Shaping a nanobody for a heavy-metal-associated domain

How does a binder grip a surface where positive, negative and nonpolar side chains lie close together? That is the problem at this largely helical site on the heavy-metal-associated domain-containing protein of Sulfobacillus thermosulfidooxidans. All structures and outcomes here are computed, not measured.

Target sequence: MVKVQTFTVVGDEKLHCASCEARVGKALRRIPGVHSVIADHQTQKIEVTFSLNETAEEVIQDRLEALGYQVKVEVSS

Starting nanobody: QVQLVETGGGLVQAGGSLRLSCAASGSTSSIYSMGWFRQAPGKEREFVATISWRGGTAYYADSVKGRFTISRDNGKNMVYLQMHSLKPEDTAIYYCAADVPLDRDQGDFYYYWGQGTQVTVSS

Numbering is sequential along each chain, and residues belong to the nanobody unless marked as the target's. Each candidate is compared with the parent sequence, the best design so far.

1. Problem: What follows from asparagine in place of Tyr59 in CDR2, with alanine in place of Gly107 and arginine in place of Tyr111 in CDR3? Solution: The candidate ranks far worse, with no reliable binding geometry. The tyrosines originally rest on target Glu58 and Pro32, respectively, while Gly107 only grazes the surface. Lost ring packing may matter, but no change is isolated.

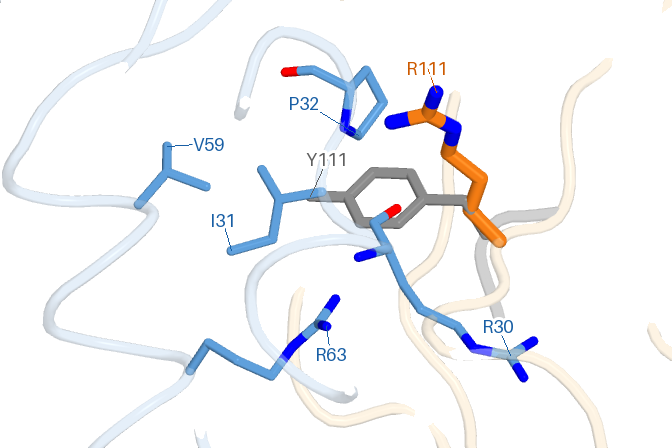
Arginine (orange) in place of Tyr111 (gray), overlaid on the earlier pose, with target Arg30, Pro32 and Arg63 (blue). The close-ups each come from a single predicted structure, whose polar contacts are dashed; the text counts only contacts that most of the models share.

2. Problem: What about isoleucine in place of Ser52 in CDR2, with tyrosine in place of Asp99 and glutamate in place of Tyr110 in CDR3? Solution: Predicted binding is far worse, and the nanobody's placement becomes uncertain. Ser52 and Tyr110 make little contact, so losing Asp99's salt bridge to target Arg63 is a plausible cause.

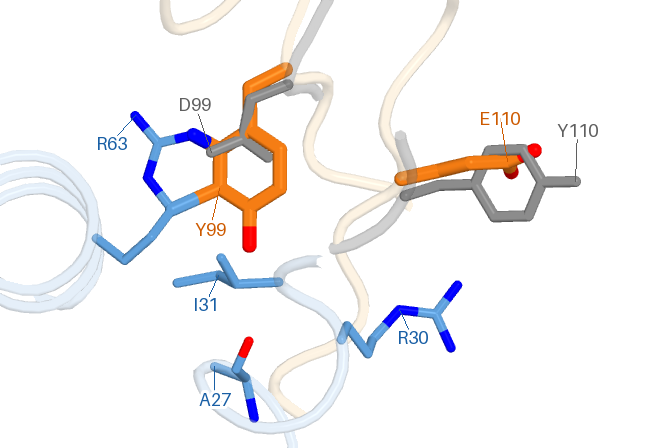
Tyrosine in place of Asp99 and glutamate in place of Tyr110, with target Arg30 and Arg63.

3. Problem: How do aspartate in place of Ser52, phenylalanine in place of Tyr110 and isoleucine in place of Tyr111 fare? Solution: They come out far behind in the prediction, without a dependable pose. Aspartate may repel nearby target Asp62, and isoleucine removes the ring lying against target Pro32.

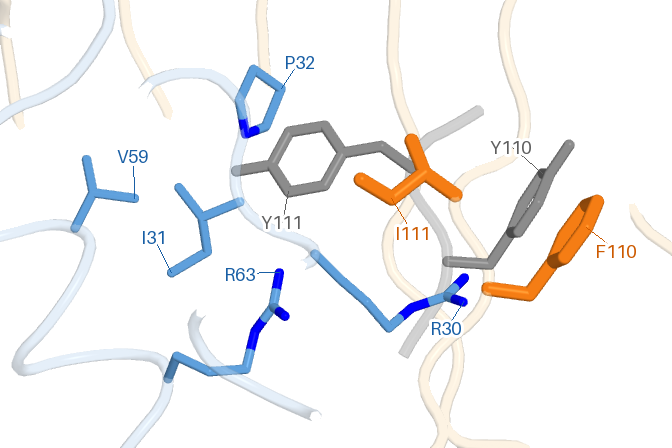
Isoleucine in place of Tyr111 and phenylalanine in place of Tyr110, with target Arg30 and Pro32.

4. Problem: What happens with arginine in place of Ser52 and, in CDR3, leucine in place of Arg104? Solution: This candidate is predicted to bind better and becomes the parent sequence. Where serine hardly reaches, the long, positive arginine forms salt bridges with target Asp62 and Glu65, probably helping. Leu104 keeps a backbone hydrogen bond to target Arg23, and framework Phe37 gains packing against target Pro32. Positions 32 and 104 both lose hydrogen bonds to target Ala66.

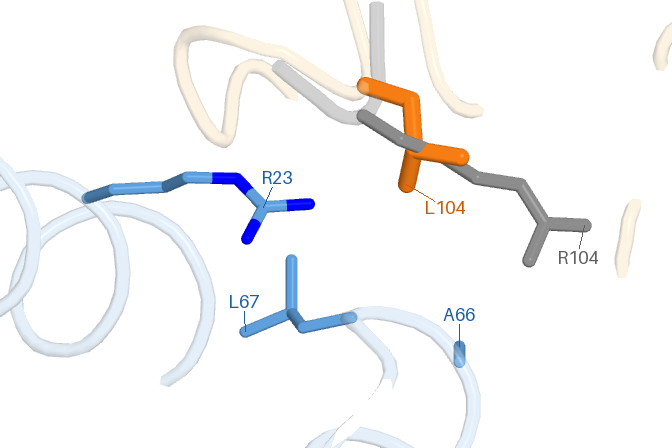
Leucine in place of Arg104, with target Arg23, Ala66 and Leu67.

5. Problem: What comes of isoleucine in place of Gly107 and phenylalanine in place of Tyr110? Solution: A much weaker binder is expected, and no convincing complex emerges. Tyr110 has no lasting contact, but Gly107 hydrogen-bonds to target Ala27, backbone to backbone. A branched side chain may obstruct that close approach.

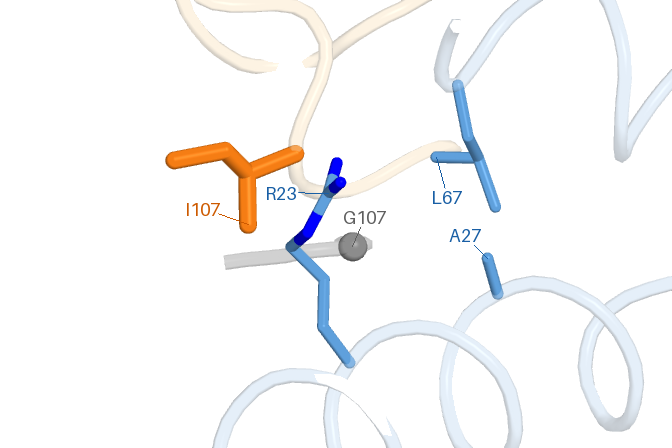
Isoleucine in place of Gly107, with target Arg23, Ala27 and Leu67.

6. Problem: How does CDR3 take alanine in place of Leu104, arginine in place of Gly107 and histidine in place of Phe109? Solution: The candidate ranks far worse and cannot be placed reliably. Phe109 nestles against target Ala27, Arg30, Arg63 and Leu67, where polar histidine may fit poorly. Arginine also brings bulk and positive charge toward an already positive helix.

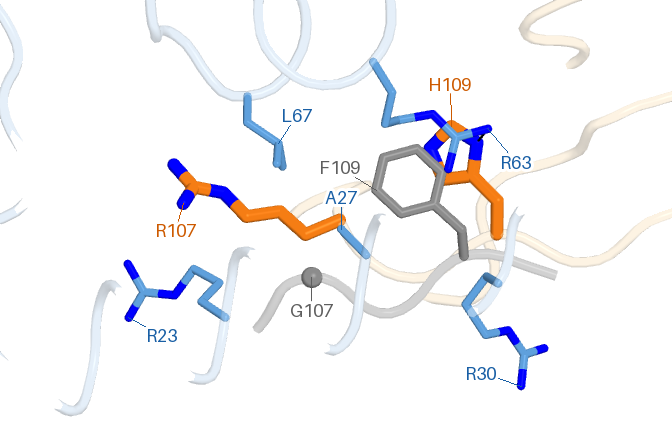
Histidine in place of Phe109 and arginine in place of Gly107, with target Arg23, Ala27 and Leu67.

7. Problem: What about isoleucine in place of Tyr59, with serine in place of Asp105 and proline in place of Phe109 in CDR3? Solution: Binding is predicted to be far worse, with the pose unresolved. The parent sequence packs Tyr59 against target Glu58 and Asp62, and bonds Asp105's backbone to target Arg23. Proline removes Phe109's aromatic ring and may disturb its backbone hydrogen bond to target Arg30.

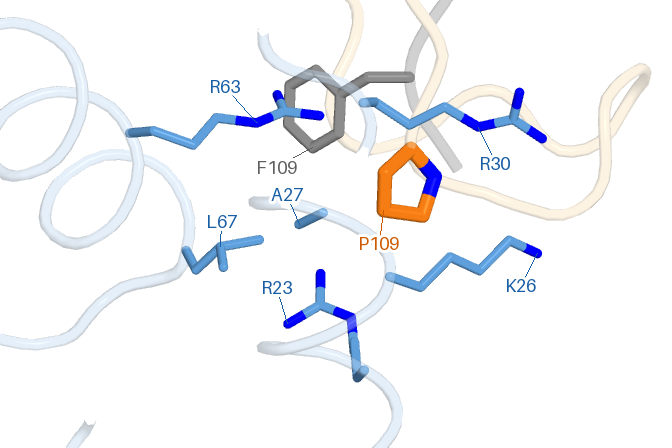
Proline in place of Phe109, with target Ala27, Arg30, Arg63 and Leu67.

8. Problem: What do phenylalanine in place of Tyr110 and lysine in place of Tyr111 do? Solution: The pair falls far behind in the prediction, leaving no trustworthy pose. Flexible, charged lysine probably substitutes poorly for a ring against target Pro32, though the neighboring change could contribute.

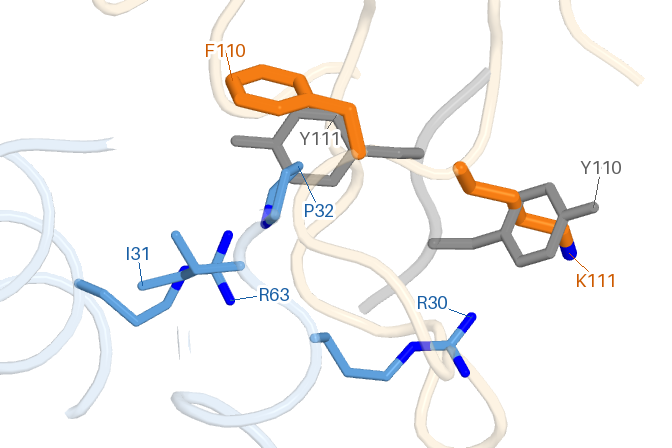
Lysine in place of Tyr111 and phenylalanine in place of Tyr110, overlaid on the earlier pose, with target Arg30 and Pro32.

9. Problem: How do alanine in place of Gly107 and leucine in place of Tyr110 fare? Solution: They rank worse. Ala107 packs against target Arg23, Lys26 and Ala27 but loses glycine's backbone hydrogen bond, while position 110 still lacks a steady partner. Even a methyl group may hold the loop too far away.

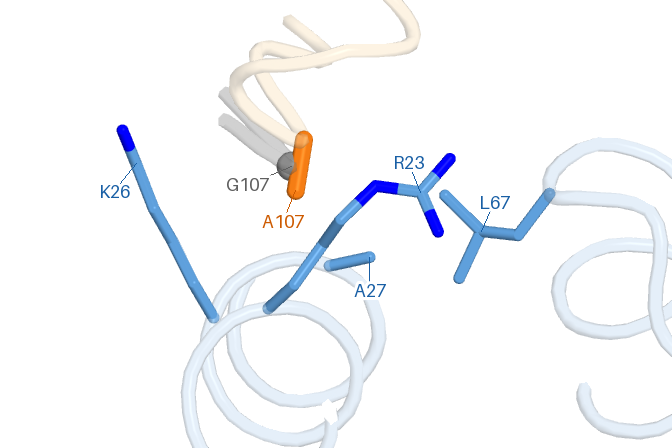
Alanine in place of Gly107, with target Arg23, Lys26 and Ala27.

10. Problem: What does isoleucine in place of Gln106 do in CDR3? Solution: The candidate is expected to be a stronger binder, and the change carries forward. Both side chains merely brush target Arg23 and Lys26, so the contacts do not explain the gain.

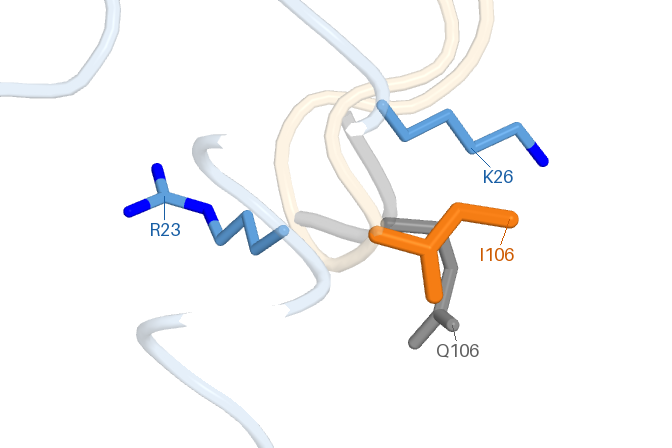
Isoleucine in place of Gln106, with target Arg23 and Lys26.

11. Problem: What follows from glutamine in place of Thr50 and phenylalanine in place of Tyr59 in CDR2, plus alanine in place of Asp105? Solution: This candidate comes out ahead in the prediction and becomes the parent sequence. The longer Gln50 packs against target Val59, which threonine scarcely reaches. Phe59 stays against target Glu58 and Asp62 without tyrosine's hydrogen bond, and Ala105 turns a now faint contact with target Arg23 into a backbone hydrogen bond. Framework Arg45 meets target Glu54, whose like-charge contact with the nanobody's Glu44 disappears. Any of these could help.

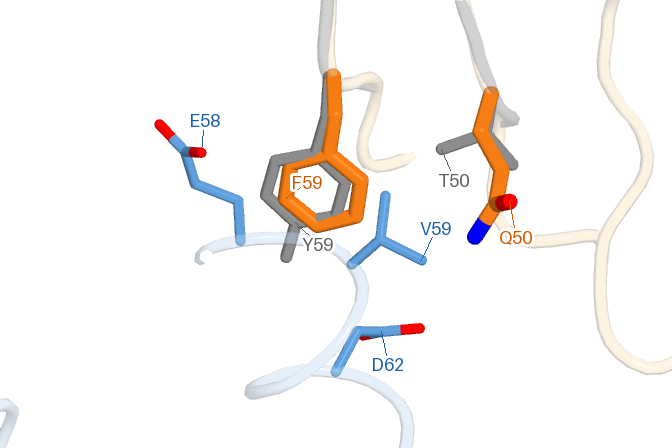
Phenylalanine in place of Tyr59 and glutamine in place of Thr50, with target Glu58, Val59 and Asp62.

12. Problem: What about isoleucine in place of Arg54 in CDR2 and glutamate in place of Tyr110? Solution: Predicted binding is about the same, so the parent sequence stays. Neither position holds a steady contact before or after, Arg54 having already lost its starting salt bridges to target Asp62 and Glu65. Tyr32 and Ala105 lose hydrogen bonds without evident cost.

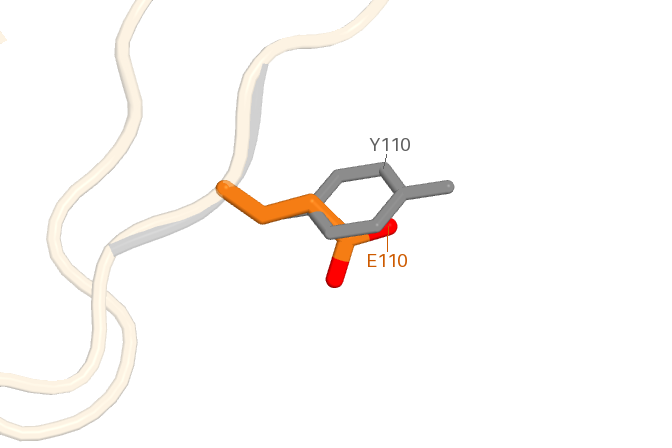
Glutamate in place of Tyr110, with no target residue close enough to draw.

13. Problem: What happens with aspartate in place of Tyr32 in CDR1 and tyrosine in place of Phe109? Solution: A weaker binder is expected. Tyr32's packing and hydrogen bond with target Asp62 give way to neighboring negative charges, and Arg52 loses its bridge to target Glu65. Tyr109 keeps phenylalanine's contacts, making aspartate the likelier cause.

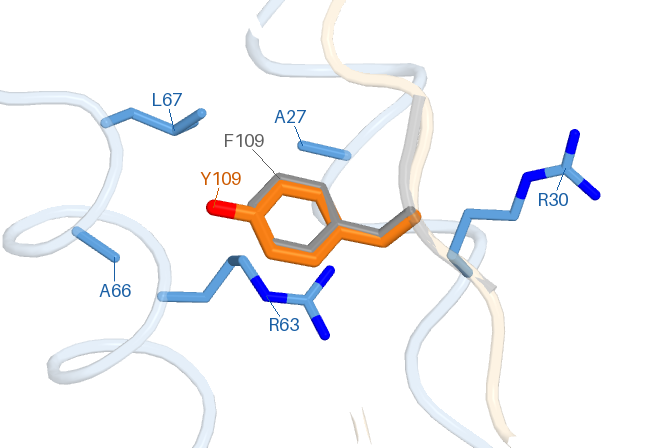
Tyrosine in place of Phe109, with target Ala27, Arg30, Arg63 and Leu67.

14. Problem: What does valine in place of Pro101 do in CDR3? Solution: It ranks about level and is not kept. Neither residue steadily engages the target. Elsewhere, Asp108 gains a salt bridge to target Lys26, while Phe47 loses packing against target Ala56.

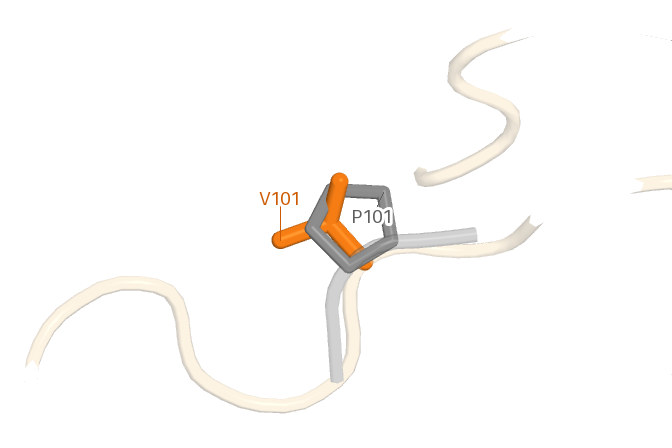
Valine in place of Pro101, with no target residue near enough to show.

15. Problem: How do valine in place of Gln50, tyrosine in place of Arg52 and aspartate in place of Leu104 fare? Solution: The candidate is predicted to bind far worse. Valine hardly reaches target Val59, and tyrosine leans on target Asp62 without either of arginine's salt bridges. Asp104's new bridge to target Arg23 apparently cannot compensate.

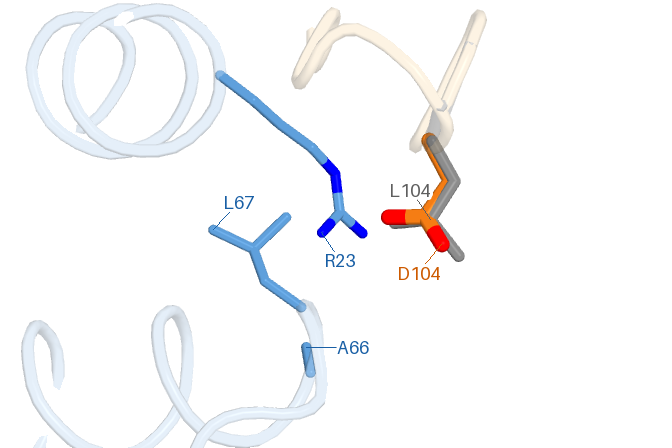
Aspartate in place of Leu104, with target Arg23, Ala66 and Leu67.

16. Problem: What comes of aspartate in place of Phe59 and methionine in place of Phe109? Solution: The pair ranks far worse. Asp59 loses contact with target Asp62 and sets a negative charge beside target Glu58. Met109 touches target Arg63 and Ala66 but gives up target Ala27, Leu67 and the backbone bond to target Arg30. Either lost ring could matter.

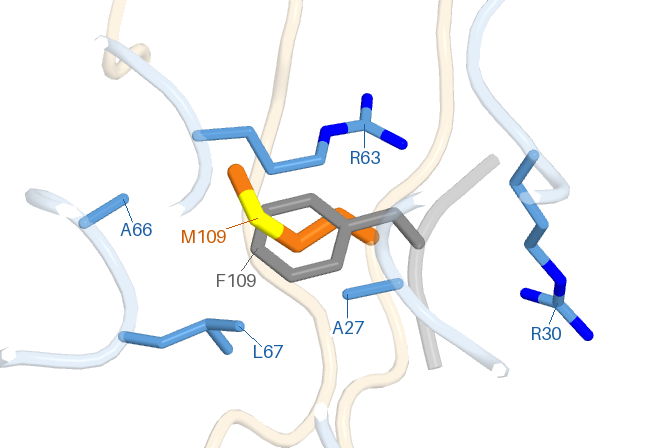
Methionine in place of Phe109, with target Ala27, Arg63, Ala66 and Leu67.

The best design overall is candidate 11, which carries Gln50, Arg52, Phe59, Leu104, Ala105 and Ile106. It ranks far better than the start, with moderate confidence in its predicted interface.

Final nanobody: QVQLVETGGGLVQAGGSLRLSCAASGSTSSIYSMGWFRQAPGKEREFVAQIRWRGGTAFYADSVKGRFTISRDNGKNMVYLQMHSLKPEDTAIYYCAADVPLDLAIGDFYYYWGQGTQVTVSS

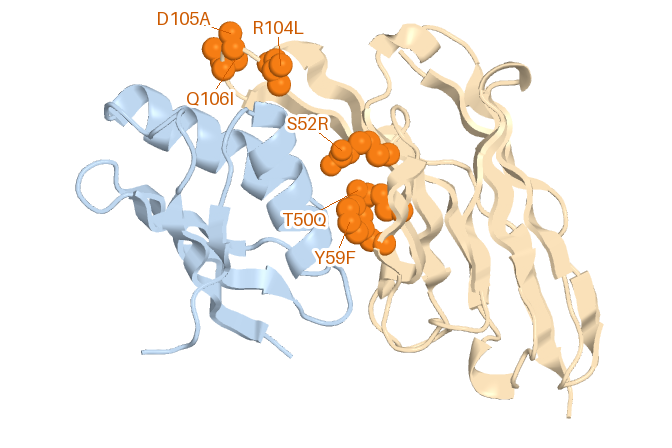
The final complex, with the target pale blue, the binder pale orange and side chains that differ from the start as orange spheres.

What does this target want from a binder? The predictions favor matched charges: Arg52 facing target Asp62 and Glu65, Arg45 facing target Glu54, Asp99 facing target Arg63, and Asp108 facing target Arg30. They also favor aromatic rings at 32, 59, 109 and 111, enough reach at 50 to meet target Val59, glycine at 107 and, for unclear reasons, isoleucine at 106. Framework Phe37, Phe47 and Trp113 add packing but are untested.

The predictions disfavor acids near target Glu58 and Asp62, bulk at 107 and removal of the contacting rings. Because most changes come in groups, these preferences remain largely inferences.